Designing a minibinder against an XRE family transcriptional regulator

The target is an XRE family transcriptional regulator from Bacillales.

Target sequence: MKKRIWLIRLRNRKNLTQQEVAERAFIDRSYYAQIESGERKPSIDVTQKIAEILHFHYSRFELEANPFRFALEDTPMSLSHCDKELRYTWLFNPHDDFNAEDAIGKTPIELADNDGTRELTQLKVDVLNGQFPVRKRIPFPLSTGVVIYDVYGHPLLNEQGEVIGVATASVQSPSIERKAR

Starting minibinder sequence: MIDIDDLTEEEKMKLKIKDIKEYADIISKLVLMYQQSGSKTLKEFLLEAIKMVAEKLLEVMNR

Predicted structure:
Amino acid sequence: MKKRIWLIRLRNRKNLTQQEVAERAFIDRSYYAQIESGERKPSIDVTQKIAEILHFHYSRFELEANPFRFALEDTPMSLSHCDKELRYTWLFNPHDDFNAEDAIGKTPIELADNDGTRELTQLKVDVLNGQFPVRKRIPFPLSTGVVIYDVYGHPLLNEQGEVIGVATASVQSPSIERKAR
Amino acid sequence: MIDIDDLTEEEKMKLKIKDIKEYADIISKLVLMYQQSGSKTLKEFLLEAIKMVAEKLLEVMNR
């Protein structure tokens, strides 16, 4: 049974108690506490209410259940969701400089303030403002040197079709590239 | 990042094969995630991620 630390972080970020979330979701506090502890899977209806309250995409519970996500851990690919304030609600397989669990509730700039995270921030802002996908090659100054990611950002939509954040898929650029001449 | 003009033909081929293997592996794994996804939004996102990686694979194959 795995404690849902990501959910606890999102609730604490909003300064809400378990009781307050449970009341707004029309469930018992003990049921909500069991969801956070990992003892209980929420129903689809409860998931959607909690997601609306805490500003994450309801598929977040589906993402934790997908058995193949662990297979991507040995690849140079990272996936994420953020809310409209650009705070991570899900971060998968980031570069080793970052901890995915510790990133929840933080913005890219809060994790590291550099040219790479500023470009990533702008990409996410462009996705939110335009409500359309954006692709960009972003050089990140990391502890291992400059690593270039090809980043795809896409609007995150709720069931009503409203933009609630940004999803990203990032892959490290190829080992070999031709320098511009 | 390695400048291709600094490499021998043998070195270019080794790194090219490495990149091809890596992107093909990513695509395969993303397809498996796609198959397990119930959410339309997640499926659409995964398809676009697959397309992005496929474009990178084609770039490597054409060097």

All structures and effects on binding described here are computed predictions, not measurements.

1. Is binding better after D3W+A49R, or not? It is predicted to be far worse, so the starting design remains the parent, the design on which the next variant is built. The binder's Asp3 rests against target Lys179, while Ala49, in its second helix, only grazes target Met77 and Ala169. The variant cannot be placed reliably on the target. A long, charged arginine may fit poorly beside those nonpolar residues, but its effect is not separated from the tryptophan's.

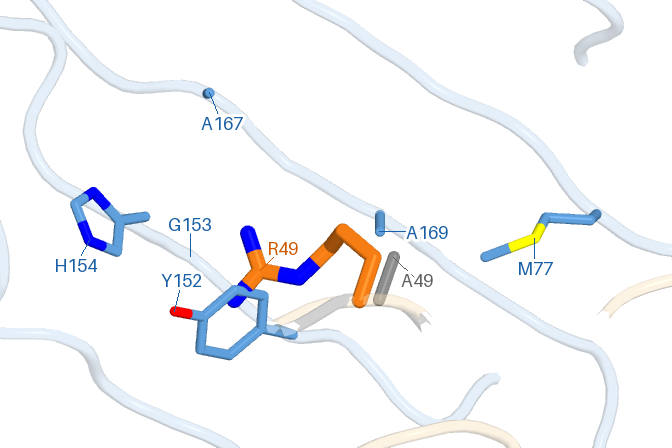
A49R laid onto the parent's pose, with the old side chain gray, the new one orange and target residues, including Met77, Tyr152 and Ala169, blue. Dashes in these pictures mark polar contacts in a single prediction; the discussion ignores those that don't recur across predictions.

2. What's the verdict on L30I? Unfavourable, with weaker predicted binding. Leu30, in the binder's first helix, lies against target Met77, whereas isoleucine meets target Leu72 instead. The two side chains are alike in size and greasiness, so shape probably matters: branching closer to the backbone seems to cost the fit with Met77.

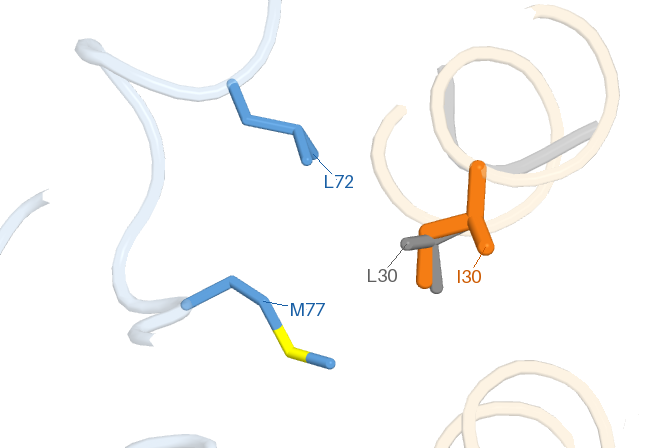
L30I beside target Leu72 and Met77.

3. Does the A49L variant lose affinity for the target? Yes, a great deal of predicted affinity is lost. Leucine makes fuller contact with target Ala169 than alanine does, but the binder's Met33 and Phe45 both come away from target Leu79, and its Ile2 loses a backbone hydrogen bond to target Glu177. Extra bulk here may prop the surfaces apart, which would also fit the result with arginine.

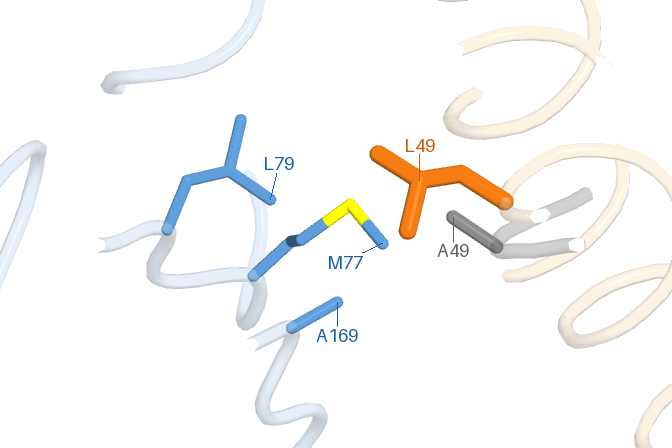
A49L with target Met77, Leu79 and Ala169.

4. Should L30Y be avoided? Yes, modelled binding drops sharply. No dependable bound structure emerges, so there are no new contacts to compare with leucine's hold on target Met77. Together with L30I, the result suggests a site shaped for leucine, with little tolerance for different branching or a large ring.

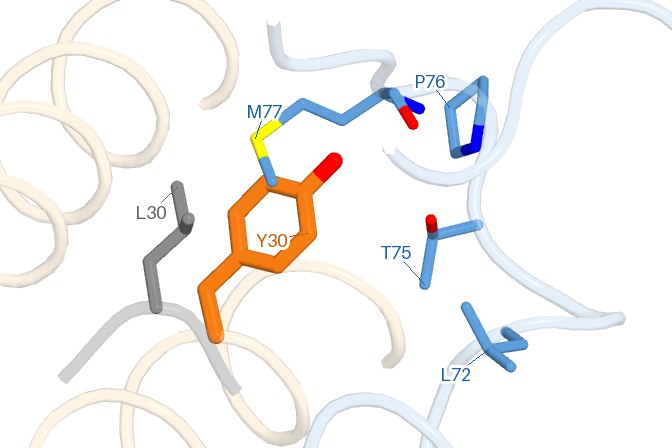
L30Y near target Leu72, Thr75, Pro76 and Met77.

5. Is binding better after D19E, or not? No, it is computed to be worse. Asp19, in the binder's first helix, hydrogen bonds to both the side chain and backbone of target Ser175. Glutamate keeps only a contact with target Pro174. Elsewhere, binder Tyr23 loses its hydrogen bond to target Gln172, and binder Met1 and Leu7 lose contacts too. The charge is the same, so the extra carbon probably carries the carboxylate out of hydrogen-bonding position.

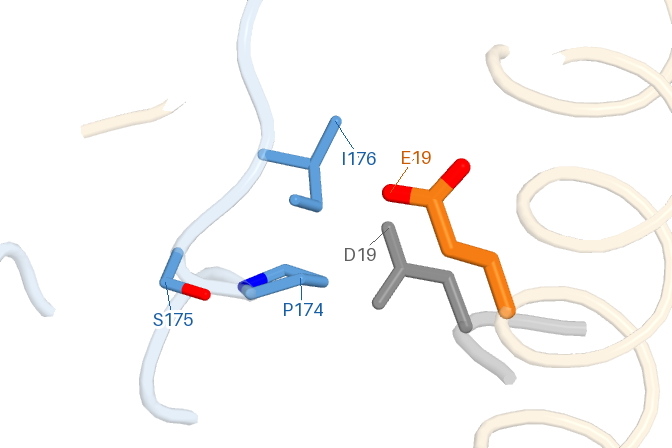
D19E alongside target Pro174, Ser175 and Ile176.

6. What's the verdict on K56L? Favourable: predicted binding improves, and this variant becomes the parent. Lys56, in the binder's second helix, forms a salt bridge with target Asp150 but also sits near the positive charge of target Arg137. Leucine still touches Asp150, while binder Glu59 gains a salt bridge to Arg137 and binder Ser39 a hydrogen bond to target Glu62. Relief from repulsion plausibly outweighs the lost ion pair, a reason to check all the neighbours of a charged residue.

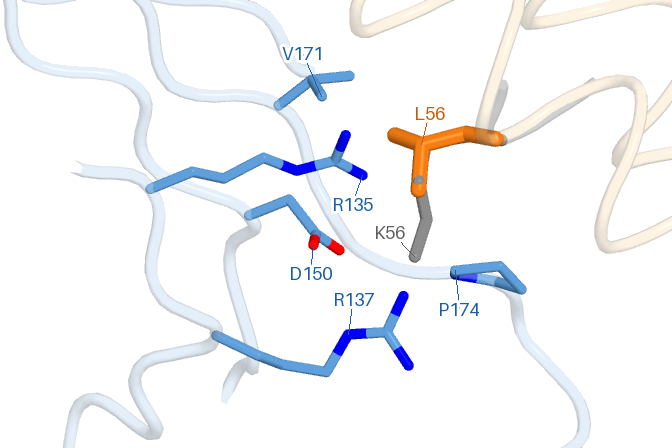
K56L among target Arg137, Asp150 and Pro174.

7. Does the I4M+L56K variant lose affinity? Yes, the predicted loss is large. In the binder's opening loop, Ile4 touches target Ile176 and Arg178, and methionine retains only Ile176. Restoring Lys56 brings back both the salt bridge to target Asp150 and the like charge beside target Arg137, and binder Ser39 loses its new hydrogen bond. Undoing K56L probably explains part of the drop, and methionine may add to it.

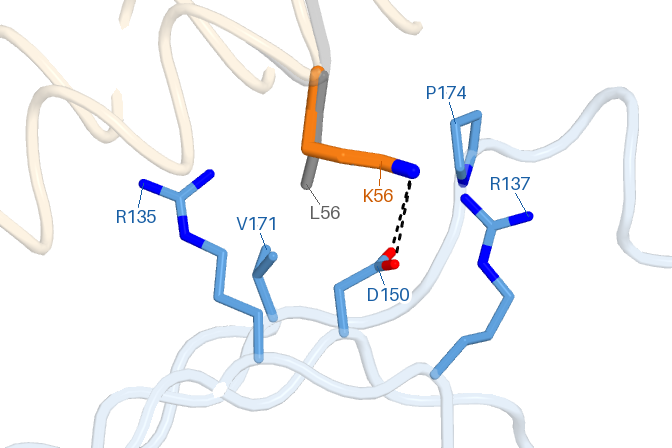
L56K with target Arg137, Asp150 and Pro174.

8. Should E59N be avoided? Not necessarily; it is predicted to be about neutral, and the parent stays as it is. Late in the binder's second helix, uncharged asparagine gives up Glu59's salt bridge to target Arg137 and finds no lasting partner. Binder Ile4 gains a backbone hydrogen bond to target Glu177. Either that compensates, or the salt bridge contributes little, as is common for ion pairs exposed to water.

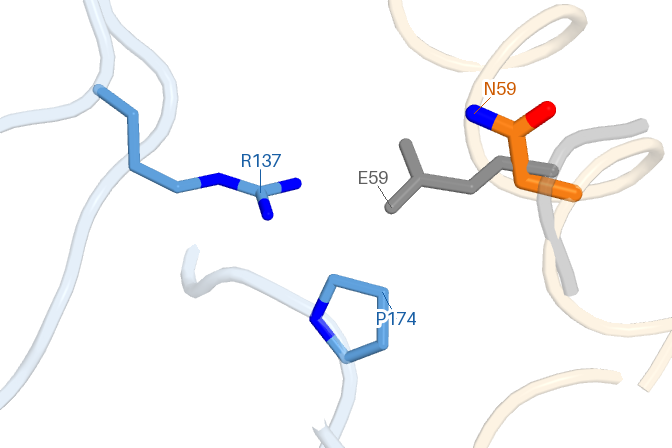
E59N near target Arg137 and Pro174.

9. Is binding better after D3N, or not? Not better; it is essentially unchanged in the prediction, and the substitution is not kept. The binder's Asp3 leans on target Lys179, while asparagine makes no consistent contact. That loop contact appears dispensable, which hints that A49R is the greater problem in the first variant, although tryptophan is a much bigger change than asparagine.

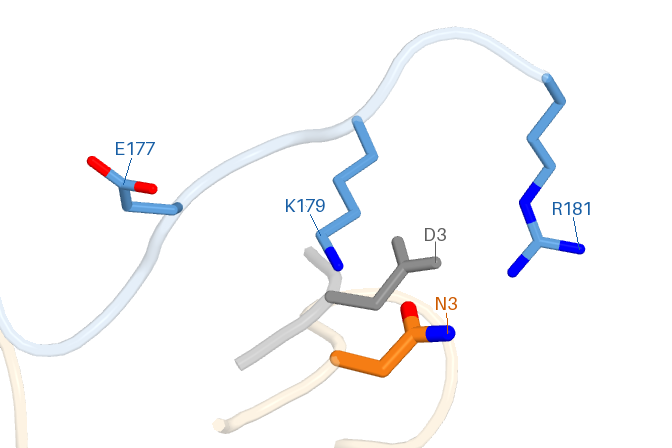
D3N beside target Glu177, Lys179 and Arg181.

10. What's the verdict on L32V+L56K? Unfavourable, with much weaker computed binding. Leu32, in the binder's first helix, reaches target Phe68, and the shorter valine does not. Lys56 again pairs with target Asp150 while sitting close to target Arg137. Binder Met33 and Ser39 lose hydrogen bonds and Glu59 its salt bridge, though binder Ile4 and Ser37 gain hydrogen bonds. Renewed repulsion and lost nonpolar contact could both contribute.

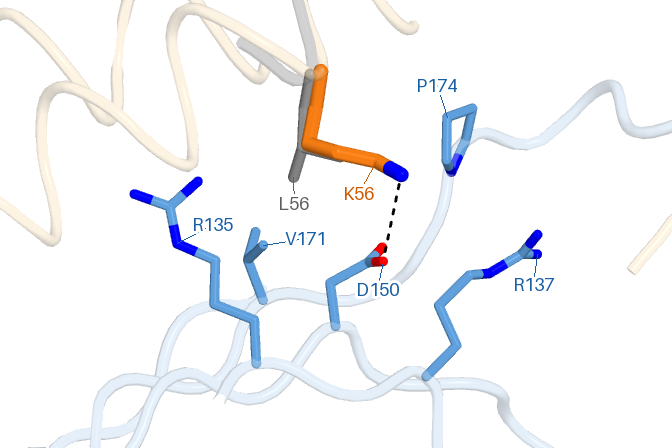
L56K amid target Arg135, Arg137, Asp150 and Pro174.

11. Does the L42K variant lose affinity for the target? Yes, predicted affinity falls steeply. Leu42, early in the binder's second helix, nestles against target Glu62 and Leu63. Lysine keeps only the Glu62 contact and forms no salt bridge with it. The position seems to need a hydrophobic side chain, despite the acidic neighbour.

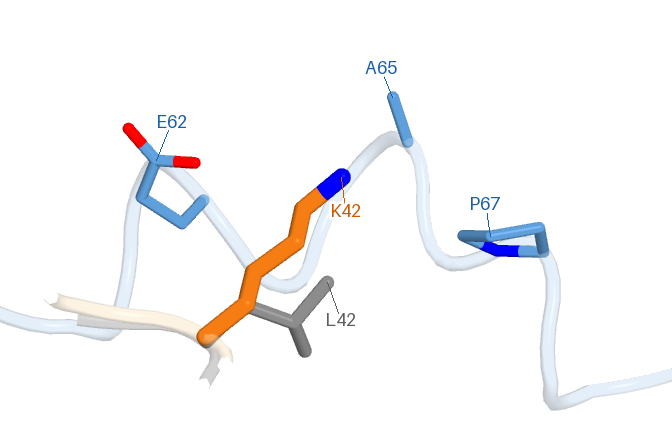
L42K near target Glu62, Ala65 and Pro67, with the parent laid onto the new pose.

12. Should Y23F+F45Y be avoided? Yes, binding is expected to drop a long way. Without its hydroxyl, binder residue 23 still touches target Val171 but loses Pro174 and the hydrogen bond to the Gln172 backbone. Binder residue 45, gaining a hydroxyl, leaves target Leu79, Ala167, Thr168 and Ala169 for Phe68, His81 and Trp90. A polar tip may be useful on the first ring and unwelcome on the second, but this variant cannot apportion the damage.

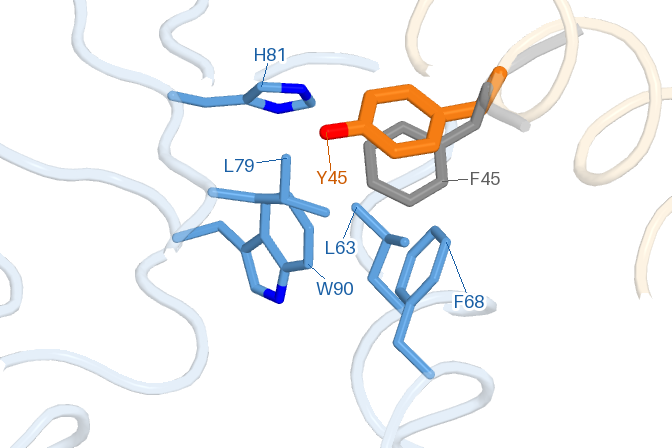
F45Y with target Phe68, Leu79, His81 and Trp90, the parent laid onto the new pose.

13. Is binding better after R63L, or not? Better, yes, according to the prediction, and this variant is the new parent. The binder's terminal Arg63 hydrogen bonds to the backbone of target Ile176 but lies near target Arg137. Leucine drops the charge and settles against Ile176. Binder Met1 now reaches target Arg137 and Pro174, and binder Ile4 gains a backbone hydrogen bond to target Glu177. As at position 56, replacing a positive charge near Arg137 with nonpolar contact appears to help.

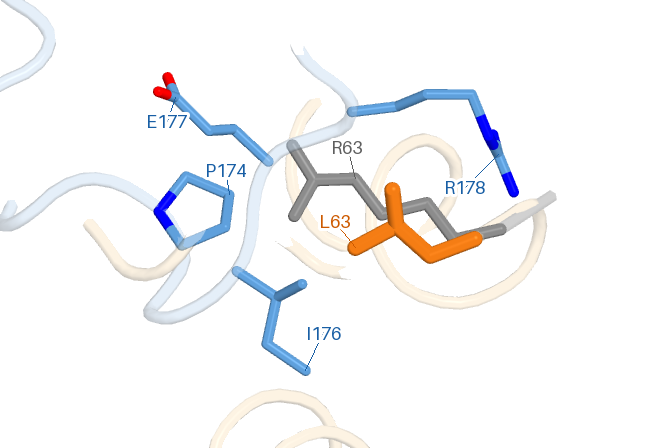
R63L alongside target Pro174, Ile176 and Glu177.

14. What's the verdict on M52Q+E59V? Unfavourable: modelled binding is far weaker. Met52, in the binder's second helix, spreads across target Arg135, Asp150, Tyr152 and Ala169. Glutamine keeps Arg135 and hydrogen bonds to Asp150 and the Ala169 backbone, but loses Tyr152. Binder Val59 cannot form the salt bridge to target Arg137. Since E59N gives up that bridge harmlessly, glutamine is the likelier cause, though it is not tested alone. Its hydrogen bonds may not repay the cost of shedding water and losing nonpolar contact.

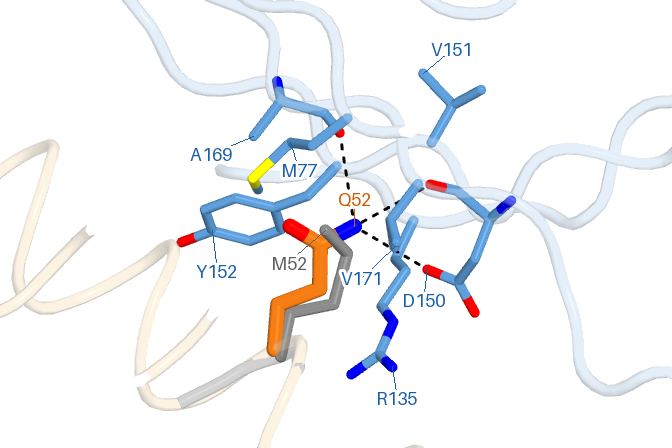
M52Q among target Arg135, Asp150, Tyr152 and Ala169.

15. Does the T41N+E48G variant lose affinity? No, it gains predicted affinity and becomes the parent. At the start of the binder's second helix, Thr41 simply touches target His57. Asparagine hydrogen bonds to His57 and to the backbone of target Pro155 and Leu157, and lies against Leu156 and Leu157. Binder Gly48 gives up glutamate's hydrogen bond to target Tyr152 and hardly reaches that ring, while binder Phe45 and Met52 pick up target His154 and Val151, respectively. Asparagine's network is an appealing explanation, but glycine may also let the helix sit closer.

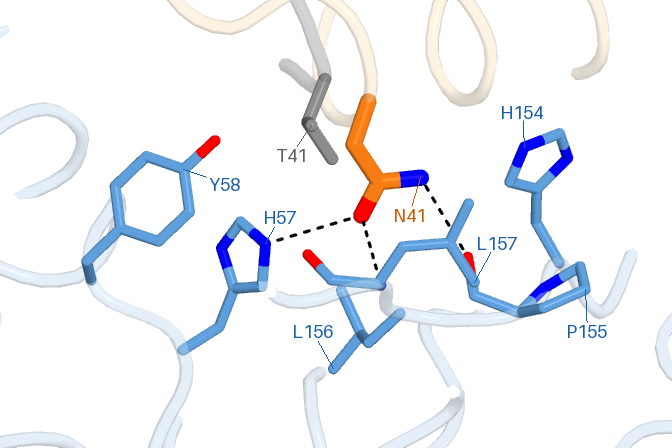
T41N with target His57, Pro155, Leu156 and Leu157.

16. Should L56F be avoided? Yes, computed binding drops heavily, and the parent is retained. The binder's Leu56 touches target Asp150 and Pro174, and phenylalanine trades Pro174 for Val171. The binder's ends rearrange too: its Met1 loses target Arg137 and Pro174, and its Leu7 loses target Ile176, although other contacts form nearby. Being uncharged is apparently not enough at position 56, where a rigid ring may be too bulky.

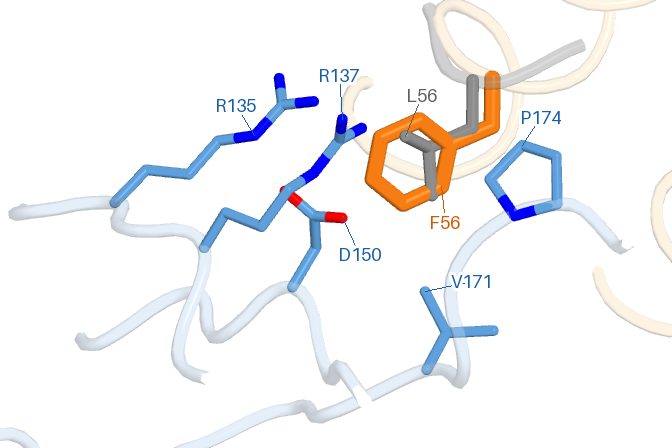
L56F beside target Asp150, Val171 and Pro174.

The best design overall is variant 15, which carries T41N+E48G+K56L+R63L. It is predicted to bind far better than the starting design, and its interface is modelled with confidence.

Final sequence: MIDIDDLTEEEKMKLKIKDIKEYADIISKLVLMYQQSGSKNLKEFLLGAIKMVAELLLEVMNL

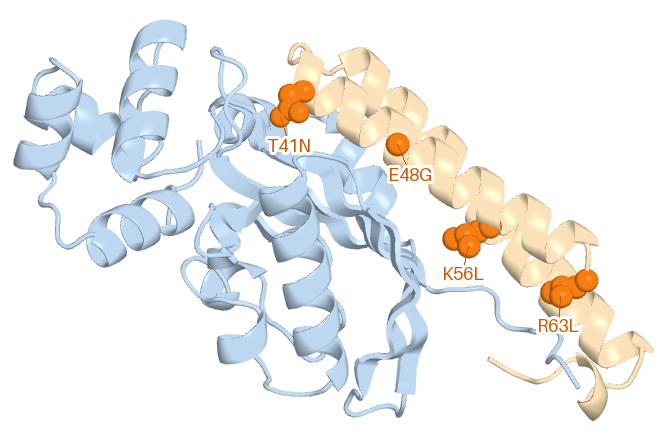
The whole final complex, with the target pale blue, the binder pale orange and the side chains that differ from the start as orange spheres.

What does this target want from a binder? The predictions favour closely fitted hydrophobic side chains along the binder's helices: leucine at 30 against target Met77, and leucine at 42 against target Glu62 and Leu63. Phenylalanine at 45 and methionine at 52 cover the target's strands and, like the binder's Ile4 and Leu32, look worth keeping, though that evidence comes from paired substitutions. Near target Arg137, the predictions favour leucine over a positive charge at both 56 and 63.

The favoured polar residues have the right reach for the target's backbone: binder Asp19 for Ser175 and, on paired evidence, binder Tyr23 for Gln172 and binder Asn41, accompanied by Gly48, for Pro155 and Leu157. Binder positions 3 and 59 each tolerate asparagine. The predictions argue against bulk at 49, aromatic rings at 30 or 56, lysine at 42, and assuming that conservative swaps such as L30I or D19E are harmless.